# A minibinder against a plasmid maintenance system killer protein

## The starting design

The starting design was a helical minibinder of 92 residues, set against a plasmid maintenance system killer protein from Hyphomicrobiales.

The target sequence: MKIRSVRHKGLKRYIEDDDAKGIRPDLINRVRNILAMLISAVDIDGINGPPGWRIHRLTGDRAGTWSISASGNWRITFELEDGEIGSLDLEDYH

The starting binder sequence: MSARERRRRLRRLEREAERRARRFFEEYGGLPPEELEEAREERFMPDRRLRRRMARDARALRSGVSTSQLISAVLFQAYMEEYARRERRRAQ

In silico complex, binder last:
């Protein structure tokens, strides 16, 4: 799927320029694999991965936002708009 | 670039990645899950020759992501599809 927008500056630089300096080294492997899945997915049905990714939609104030675990403390979040990925972010989740 | 040419280049990348995934699983597919993931991290990534071949089509597609990220995405897709196909066969 096309990535329309990226909120996290380090993630944006990684996606566009293959420059991982803005991403914690311990997250790079998981982030790379999650991005590979998101970029390769044709549509929402292509959003899948191992159980440890804990792919789900948020509820409450963030209802409709997708979440994928990057680690125990970090997650990748995004929205789907017209079949495109928007507001792609890497968030510290405590 | 035309829609036809875009589809042709993307299909060529996909076929290359499918071949890579099949060869990988022929050699490492019998490993336990942890060892399989370790082998994927160490051995699945394309060598310089394959990466260069894939880069020609990936660069031409102008996907809004780096050439390296597009190649990784196509390879990951092929890996997951082959893994799922083998899991379905095993469960039958």
């Amino acid at each position: 799927m096309k990535i329309r927008s990226v909120r996290h500056k380090g993630l944006k630089r990684y996606i566009e320029d293959d420059d991982a300096k803005g991403i914690r080294p311990d997250l790079i492997n998981r982030v790379r694999n999650i991005l590979a899945m998101l970029i390769s997915a044709v549509d929402i049905d292509g959003i899948n991965g191992p159980p440890g990714w804990r792919i789900h939609r948020l509820t409450g104030d963030r209802a409709g936002t997708w979440s994928i675990s990057a680690s125990g403390n970090w997650r990748i979040t995004f929205e789907l708009e017209d079949g495109e990925i928007g507001s792609l972010d890497l968030e510290d989740y405590h | 670039m035309s829609a036809r040419e875009r589809r042709r280049r993307l299909r060529r990348l996909e076929r290359e990645a499918e071949r890579r995934a099949r060869r990988f699983f022929e050699e490492y597919g019998g490993l336990p899950p942890e060892e399989l993931e370790e082998a994927r991290e160490e051995r699945f990534m394309p060598d310089r020759r394959l990466r260069r071949r894939m880069a020609r089509d990936a660069r031409a597609l102008r996907s809004g992501v780096s050439t390296s990220q597009l190649i990784s995405a196509v390879l990951f897709q092929a890996y997951m599809e082959e893994y799922a196909r083998r899991e379905r066969r095993r469960a039958q």

Every structure and every effect on binding described here came from computer prediction, and none from an experiment.

The binder sat on the target mainly through helix 4 and the loop leading into it. In that loop, V65 rested against target I15 and I39, and S66 made a backbone-to-backbone hydrogen bond with target I15. On the helix, S68 and Q69 both hydrogen-bonded to target D18, and Q69 also lay against target Y14. Further along, A73 fitted against target A36, I39 and S40, F76 covered target N33, A36, M37 and W53, and Q77 hydrogen-bonded to target S40.

Each trial made its replacements in the best binder so far, the current lead, and was judged against it.

## Where helices 2 and 4 meet the target

Trial 1 combined R40F in helix 2 with F76W in helix 4. The sequence containing both was predicted to bind the target far more tightly, and it became the current lead. R40 had only grazed target N33, whereas F40 settled against target P50. W76 kept hold of target A36, M37 and W53, gave up N33, and reached G49 and P50 in a target loop.

Elsewhere on the binder, E37 gained contact with target P50 and a hydrogen bond to the backbone of target G52, and E41 formed a salt bridge with target R30. V65 lost its packing, and Q69 its bond to target D18. Aromatic rings pack well on proline, which may explain the gain, but neither replacement could take the credit alone.

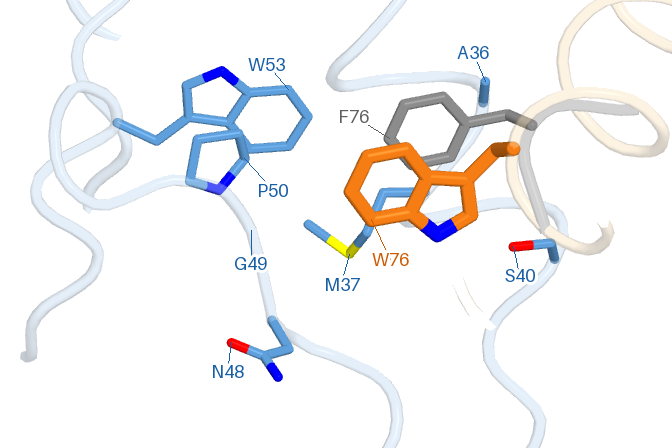
F76W, with the old side chain in gray, the new one in orange, and target residues including A36, M37, P50 and W53 in blue. In every panel, a dashed line is a polar contact in that particular model; the text counts only contacts that most of the models share.

Trial 2 tried Q69D in helix 4. This variant behaved in the prediction as a severely compromised binder, and was dropped. In the current lead, Q69 hydrogen-bonded to target Y14 and leaned on target L35. With aspartate, the binder could not be placed reliably at all. A short, charged side chain probably paid heavily for shedding water beside these largely nonpolar neighbors.

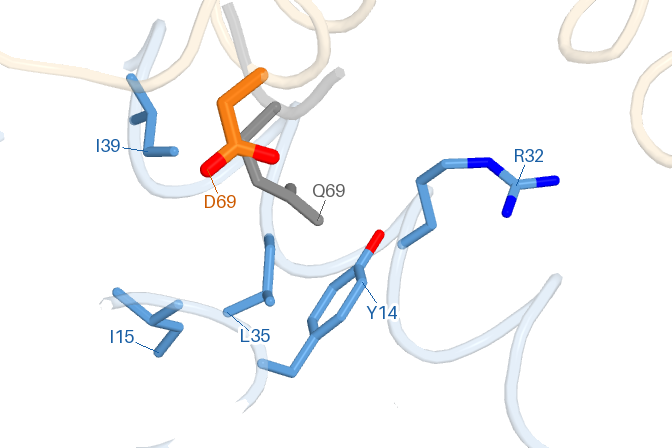
Q69D, shown with target Y14, I15, R32, L35 and I39.

Trial 3 reversed a charge in helix 2 with E37R. Grafting it onto the current lead loosened the modelled grip on the target, so the glutamate stayed. The contacts of E37 with target P50 and G52 disappeared, the binder sat differently, and R37 ended up near target R32. Repulsion between the two positive charges was a plausible contributor.

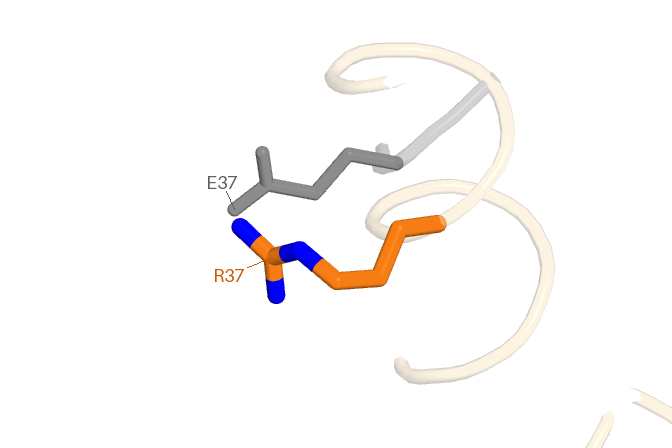
E37R, with the old binder laid onto the new pose and no target residue near enough to be drawn.

Trial 4 paired E37V with the loop replacement P46A. Under this pair, predicted affinity went down sharply, and both were discarded. Valine could not reproduce the glutamate's hydrogen bond to target G52 and made no lasting contact. Position 46 only brushed target R32, before and after. Binder F40 also left target P50, and binder E41 lost a hydrogen bond to target W53. The contacts pointed toward position 37, although removing a proline could also have made the loop more flexible.

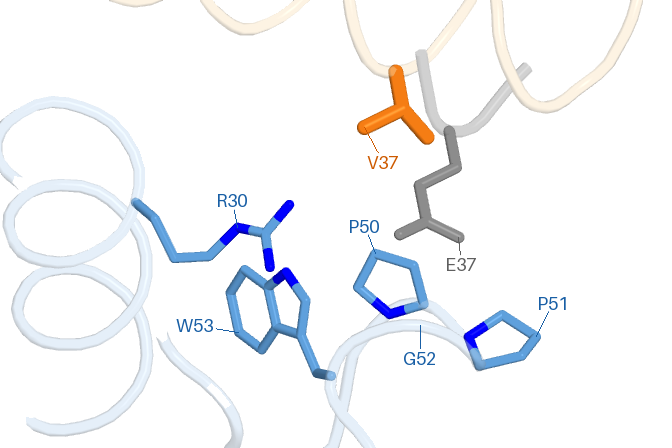
E37V, shown with target R30, P50, P51, G52 and W53.

## The face of helix 4

Trial 5 made the replacement W76T. The sequence containing it was computed to bind far more loosely, and was set aside. The tryptophan had spanned target A36, M37, G49, P50 and W53, and with threonine no dependable arrangement of the complex emerged. Threonine is small and favors helices poorly, and it presumably left this broad patch uncovered.

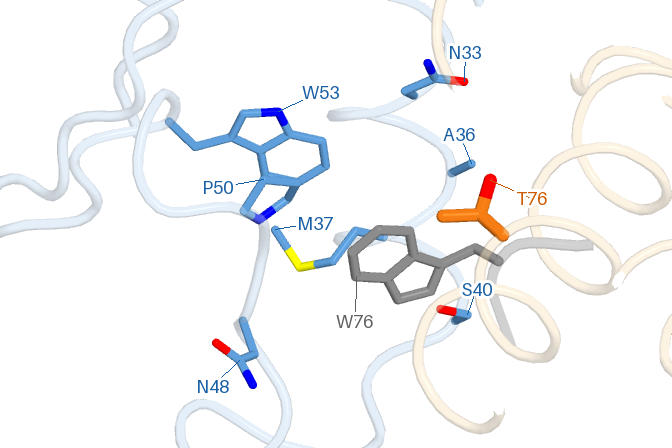
W76T, shown with target residues including A36, M37, P50 and W53.

Trial 6 introduced S72W, one turn earlier on the helix. The variant was modelled as a compromised binder and was not kept. The serine had made only glancing contact with target R32 and A36. The tryptophan lay against R32, and binder S68, Q69 and A73 gained packing too. But helix 2 lost the bond from E37 to target G52, the contact of F40 with target P50, and the bond from E41 to target W53. The bulky ring seemed to have shifted the binder, gaining in one place at a greater cost in another.

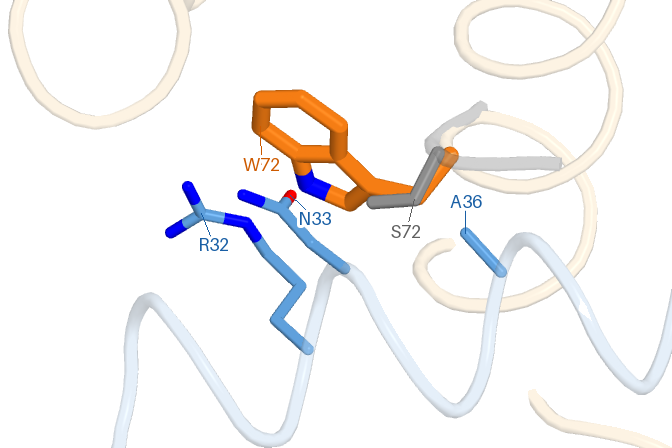
S72W, shown with target R32, N33 and A36.

Trial 7 tested Q69E. Grafting it onto the current lead greatly loosened the predicted grip, and it was rejected. The contacts of Q69 with target Y14 and L35 gave way to a complex with no trustworthy placement. Glutamate has nearly the shape of glutamine, so this result, taken with Q69D, suggested that the negative charge was the trouble.

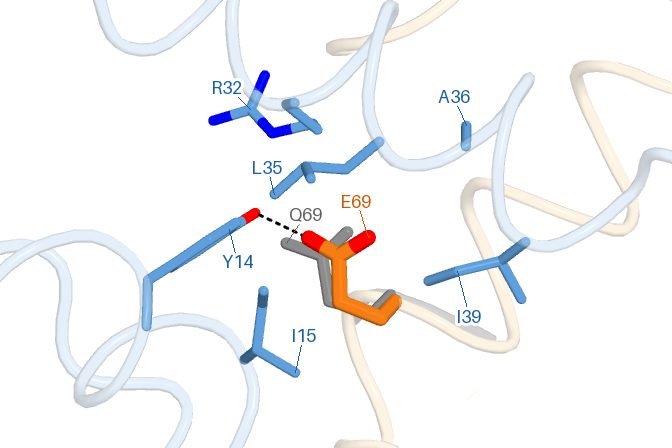
Q69E, shown with target residues including Y14, L35 and I39.

Trial 8 tried W76M. Under this replacement, computed affinity went down, and the tryptophan was retained. Methionine reached target N33, A36 and M37, but not G49, P50 or W53. Binder F40 moved from target P50 to N33, and V65 and S68 gained packing, while E37 and E41 lost their hydrogen bonds to target G52 and W53. Being nonpolar was apparently not enough here, and the wide, flat ring seemed to matter for reaching the target's loop.

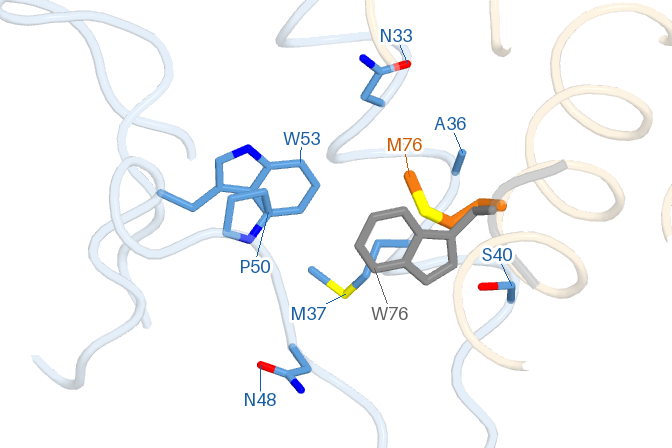
W76M, shown with target residues including N33, A36, M37, P50 and W53.

Trial 9 made the replacement Q69M. The sequence containing it was predicted to bind more tightly, and it became the current lead. Methionine gave up the hydrogen bond to target Y14 but packed against that residue, kept target L35, and added target I39. A flexible, uncharged side chain appeared to suit this greasy hollow, a reading that also fitted the poor showing of both acids.

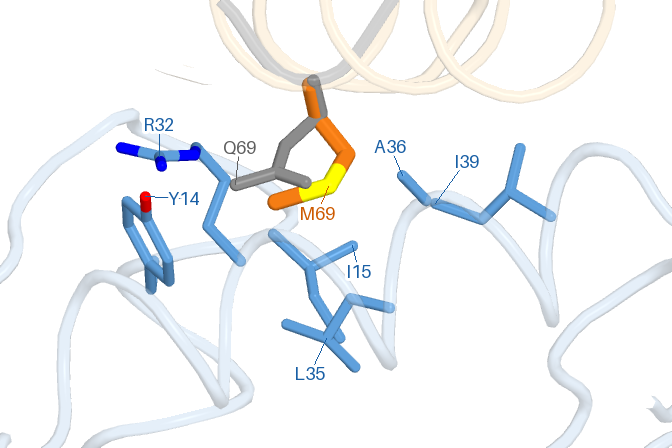
Q69M, shown with target residues including Y14, L35 and I39.

## Helix 2 and the loop before helix 4

Trial 10 placed E41Y in helix 2. This variant behaved as a compromised binder in the prediction, and was dropped. It traded the glutamate's salt bridge with target R30 for packing against target N29 and N33 and a hydrogen bond to N33. Those contacts looked reasonable and did not by themselves explain the decline, though the ring may have been too bulky for this polar spot.

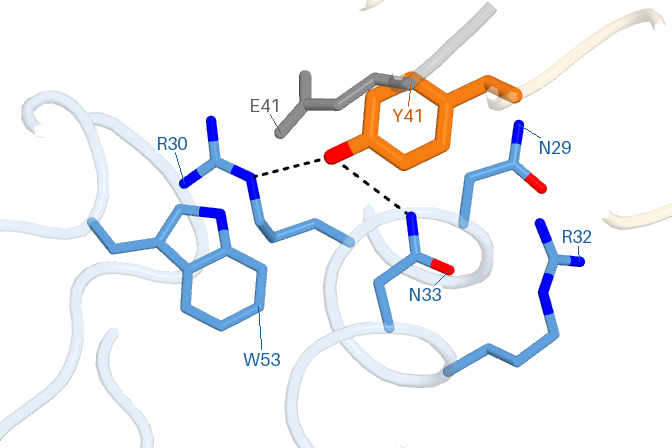
E41Y, shown with target N29, R30, R32, N33 and W53.

Trial 11 tried E41N at the same position. Grafting it onto the current lead greatly improved the modelled grip, and the asparagine was carried forward. N41 nestled against target N29 and hydrogen-bonded to target R32 and N33. Its small amide can both donate and accept hydrogen bonds, which probably suited these neighbors. Target R30 kept a partner, because binder E37 took over the salt bridge. Binder V65 also regained target I39, and binder R51 no longer sat near the like charge of target R32.

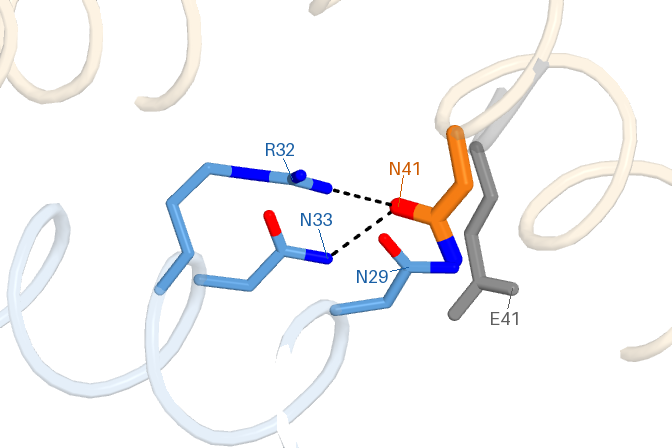
E41N, with the old binder laid onto the new pose, shown with target N29, R32 and N33.

Trial 12 made the loop replacement V65M. Under it, predicted affinity held about steady, so the current lead kept its valine. Both side chains rested on target I15 and I39, and a new backbone hydrogen bond between binder S66 and target E16 brought no clear benefit. Either nonpolar residue seemed adequate.

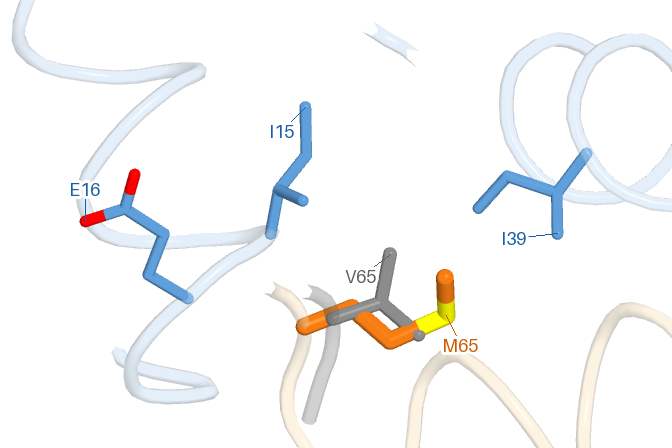
V65M, shown with target I15, E16 and I39.

Trial 13 removed a side chain with N41G. The sequence containing it was expected to bind more loosely, and was not kept. Glycine lost the packing on target N29 and the bonds to target R32 and N33, barely reaching R32. Binder V65 slipped off target I39, binder S72 lost its packing on target R32, and binder R51 again approached that arginine. The amide's own contacts therefore seemed to matter, although glycine may also have weakened the helix.

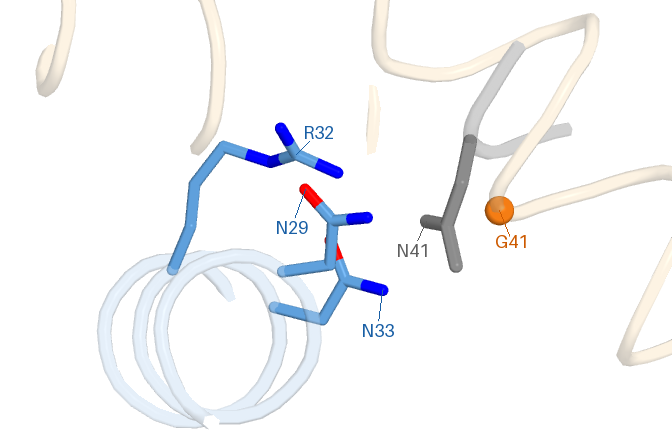
N41G, shown with target N29, R32 and N33.

Trial 14 combined E37W with M69Y. The variant was modelled as a severely compromised binder and was discarded. E37 had supplied the salt bridge to target R30, and M69 had fitted against target Y14, L35 and I39. With both replaced, the binder found no convincing position. The lost charge, crowding by a rigid ring, or both could have been responsible.

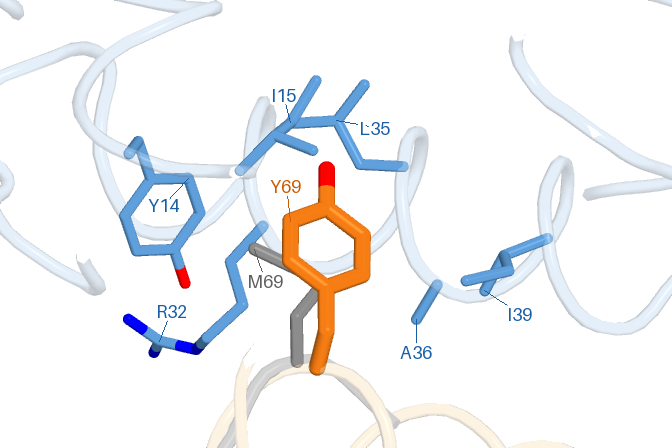
M69Y, shown with target residues including Y14, L35 and I39.

## Along helix 4 and its entry loop

Trial 15 paired S66I with W76F. Grafting them onto the current lead greatly loosened the predicted grip, and neither was kept. I66 touched target E16 and D18 but lacked the serine's backbone bond to target I15 and its contact with D17. F76 held target A36, M37 and W53 but missed N33 and P50, which the tryptophan had covered. Binder V65, S68 and S72 also lost packing. Both ends of the helix 4 contact suffered, so the blame could not be divided.

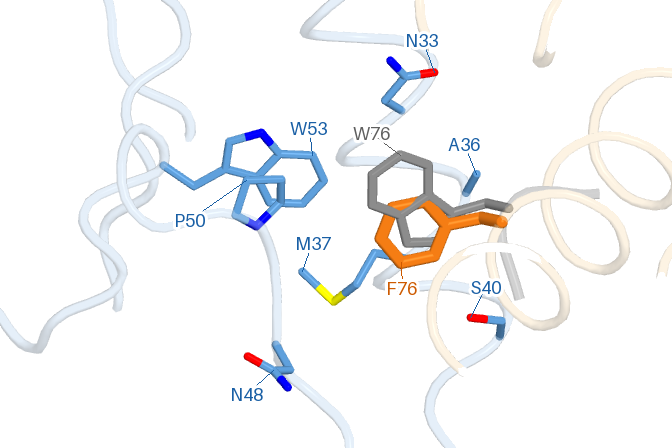
W76F, shown with target residues including N33, A36, M37, P50 and W53.

Trial 16 introduced S68R in helix 4. Under this replacement, computed affinity stayed much the same, and the serine remained. Arginine kept the packing against target D18 and added a salt bridge to it, while binder S66 lost touch with target D17. Salt bridges at the edge of an interface often earn little because water competes for both charges, and that may have applied here.

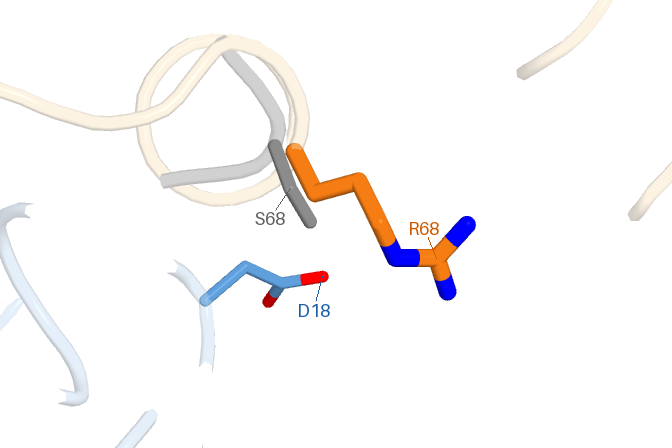
S68R, shown with target D18.

Trial 17 tried S68V. The sequence containing it was predicted to bind with essentially unchanged tightness, and the current lead stood. Valine lay against target D18 just as serine had. With polar, charged and nonpolar residues faring alike, this position appeared tolerant.

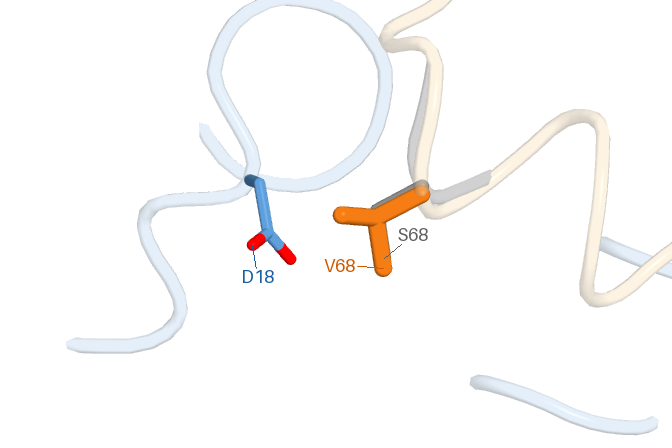
S68V, shown with target D18.

Trial 18 made the loop replacement G64A. In the prediction, the variant behaved as a binder about equivalent to the current lead, and it was not adopted. Glycine and alanine each only skimmed target I15 and E16, so the added methyl group had little to work with. Binder A73 lost its contact with target S40, at no evident cost.

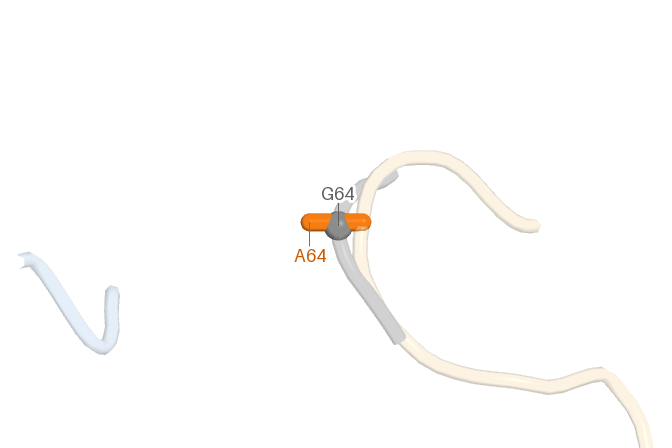
G64A, with no target residue near enough to be drawn.

## What the target wants

The best design overall was the one from trial 11, carrying R40F, E41N, Q69M and F76W. It had a confidently modelled interface and was predicted to bind far better than the start.

Its sequence: MSARERRRRLRRLEREAERRARRFFEEYGGLPPEELEEAFNERFMPDRRLRRRMARDARALRSGVSTSMLISAVLWQAYMEEYARRERRRAQ

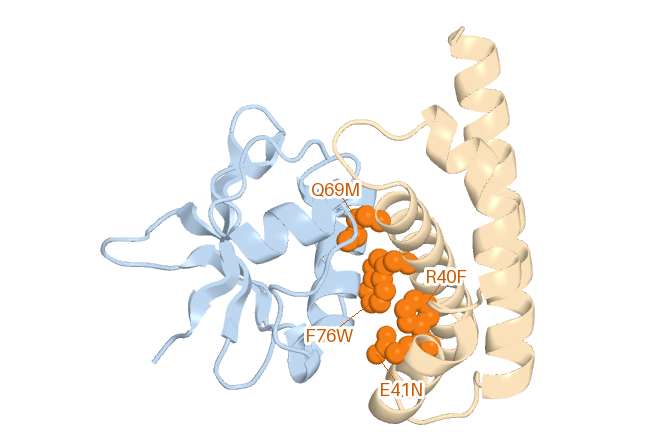
The final complex, with the target in pale blue, the binder in pale orange, and the side chains that differ from the start as orange spheres.

The predictions favored a nonpolar core on binder helix 4. Position 76 did best with tryptophan, spread across target N33, A36, M37, P50 and W53. Position 69 did best with methionine, against target Y14, L35 and I39. Between them, S72 fared better than a bulky tryptophan, and A73, which was never varied, lay against target A36, I39 and S40.

On helix 2, the predictions favored polar partners: a small amide at 41 for target N29, R32 and N33, and glutamate at 37 for target R30. F40 was never tested alone and was not among the final interface contacts, so its contribution remained uncertain. In the entry loop, valine or methionine served at 65, and S66 held a backbone bond to target I15. Positions 64 and 68 accepted the replacements tried without a predicted gain.

The predictions argued against an acid at 69, threonine or methionine at 76, arginine at 37, and tyrosine or glycine at 41. Added contacts alone were a poor guide, since the favored side chains matched their part of the target in size as well as in chemistry.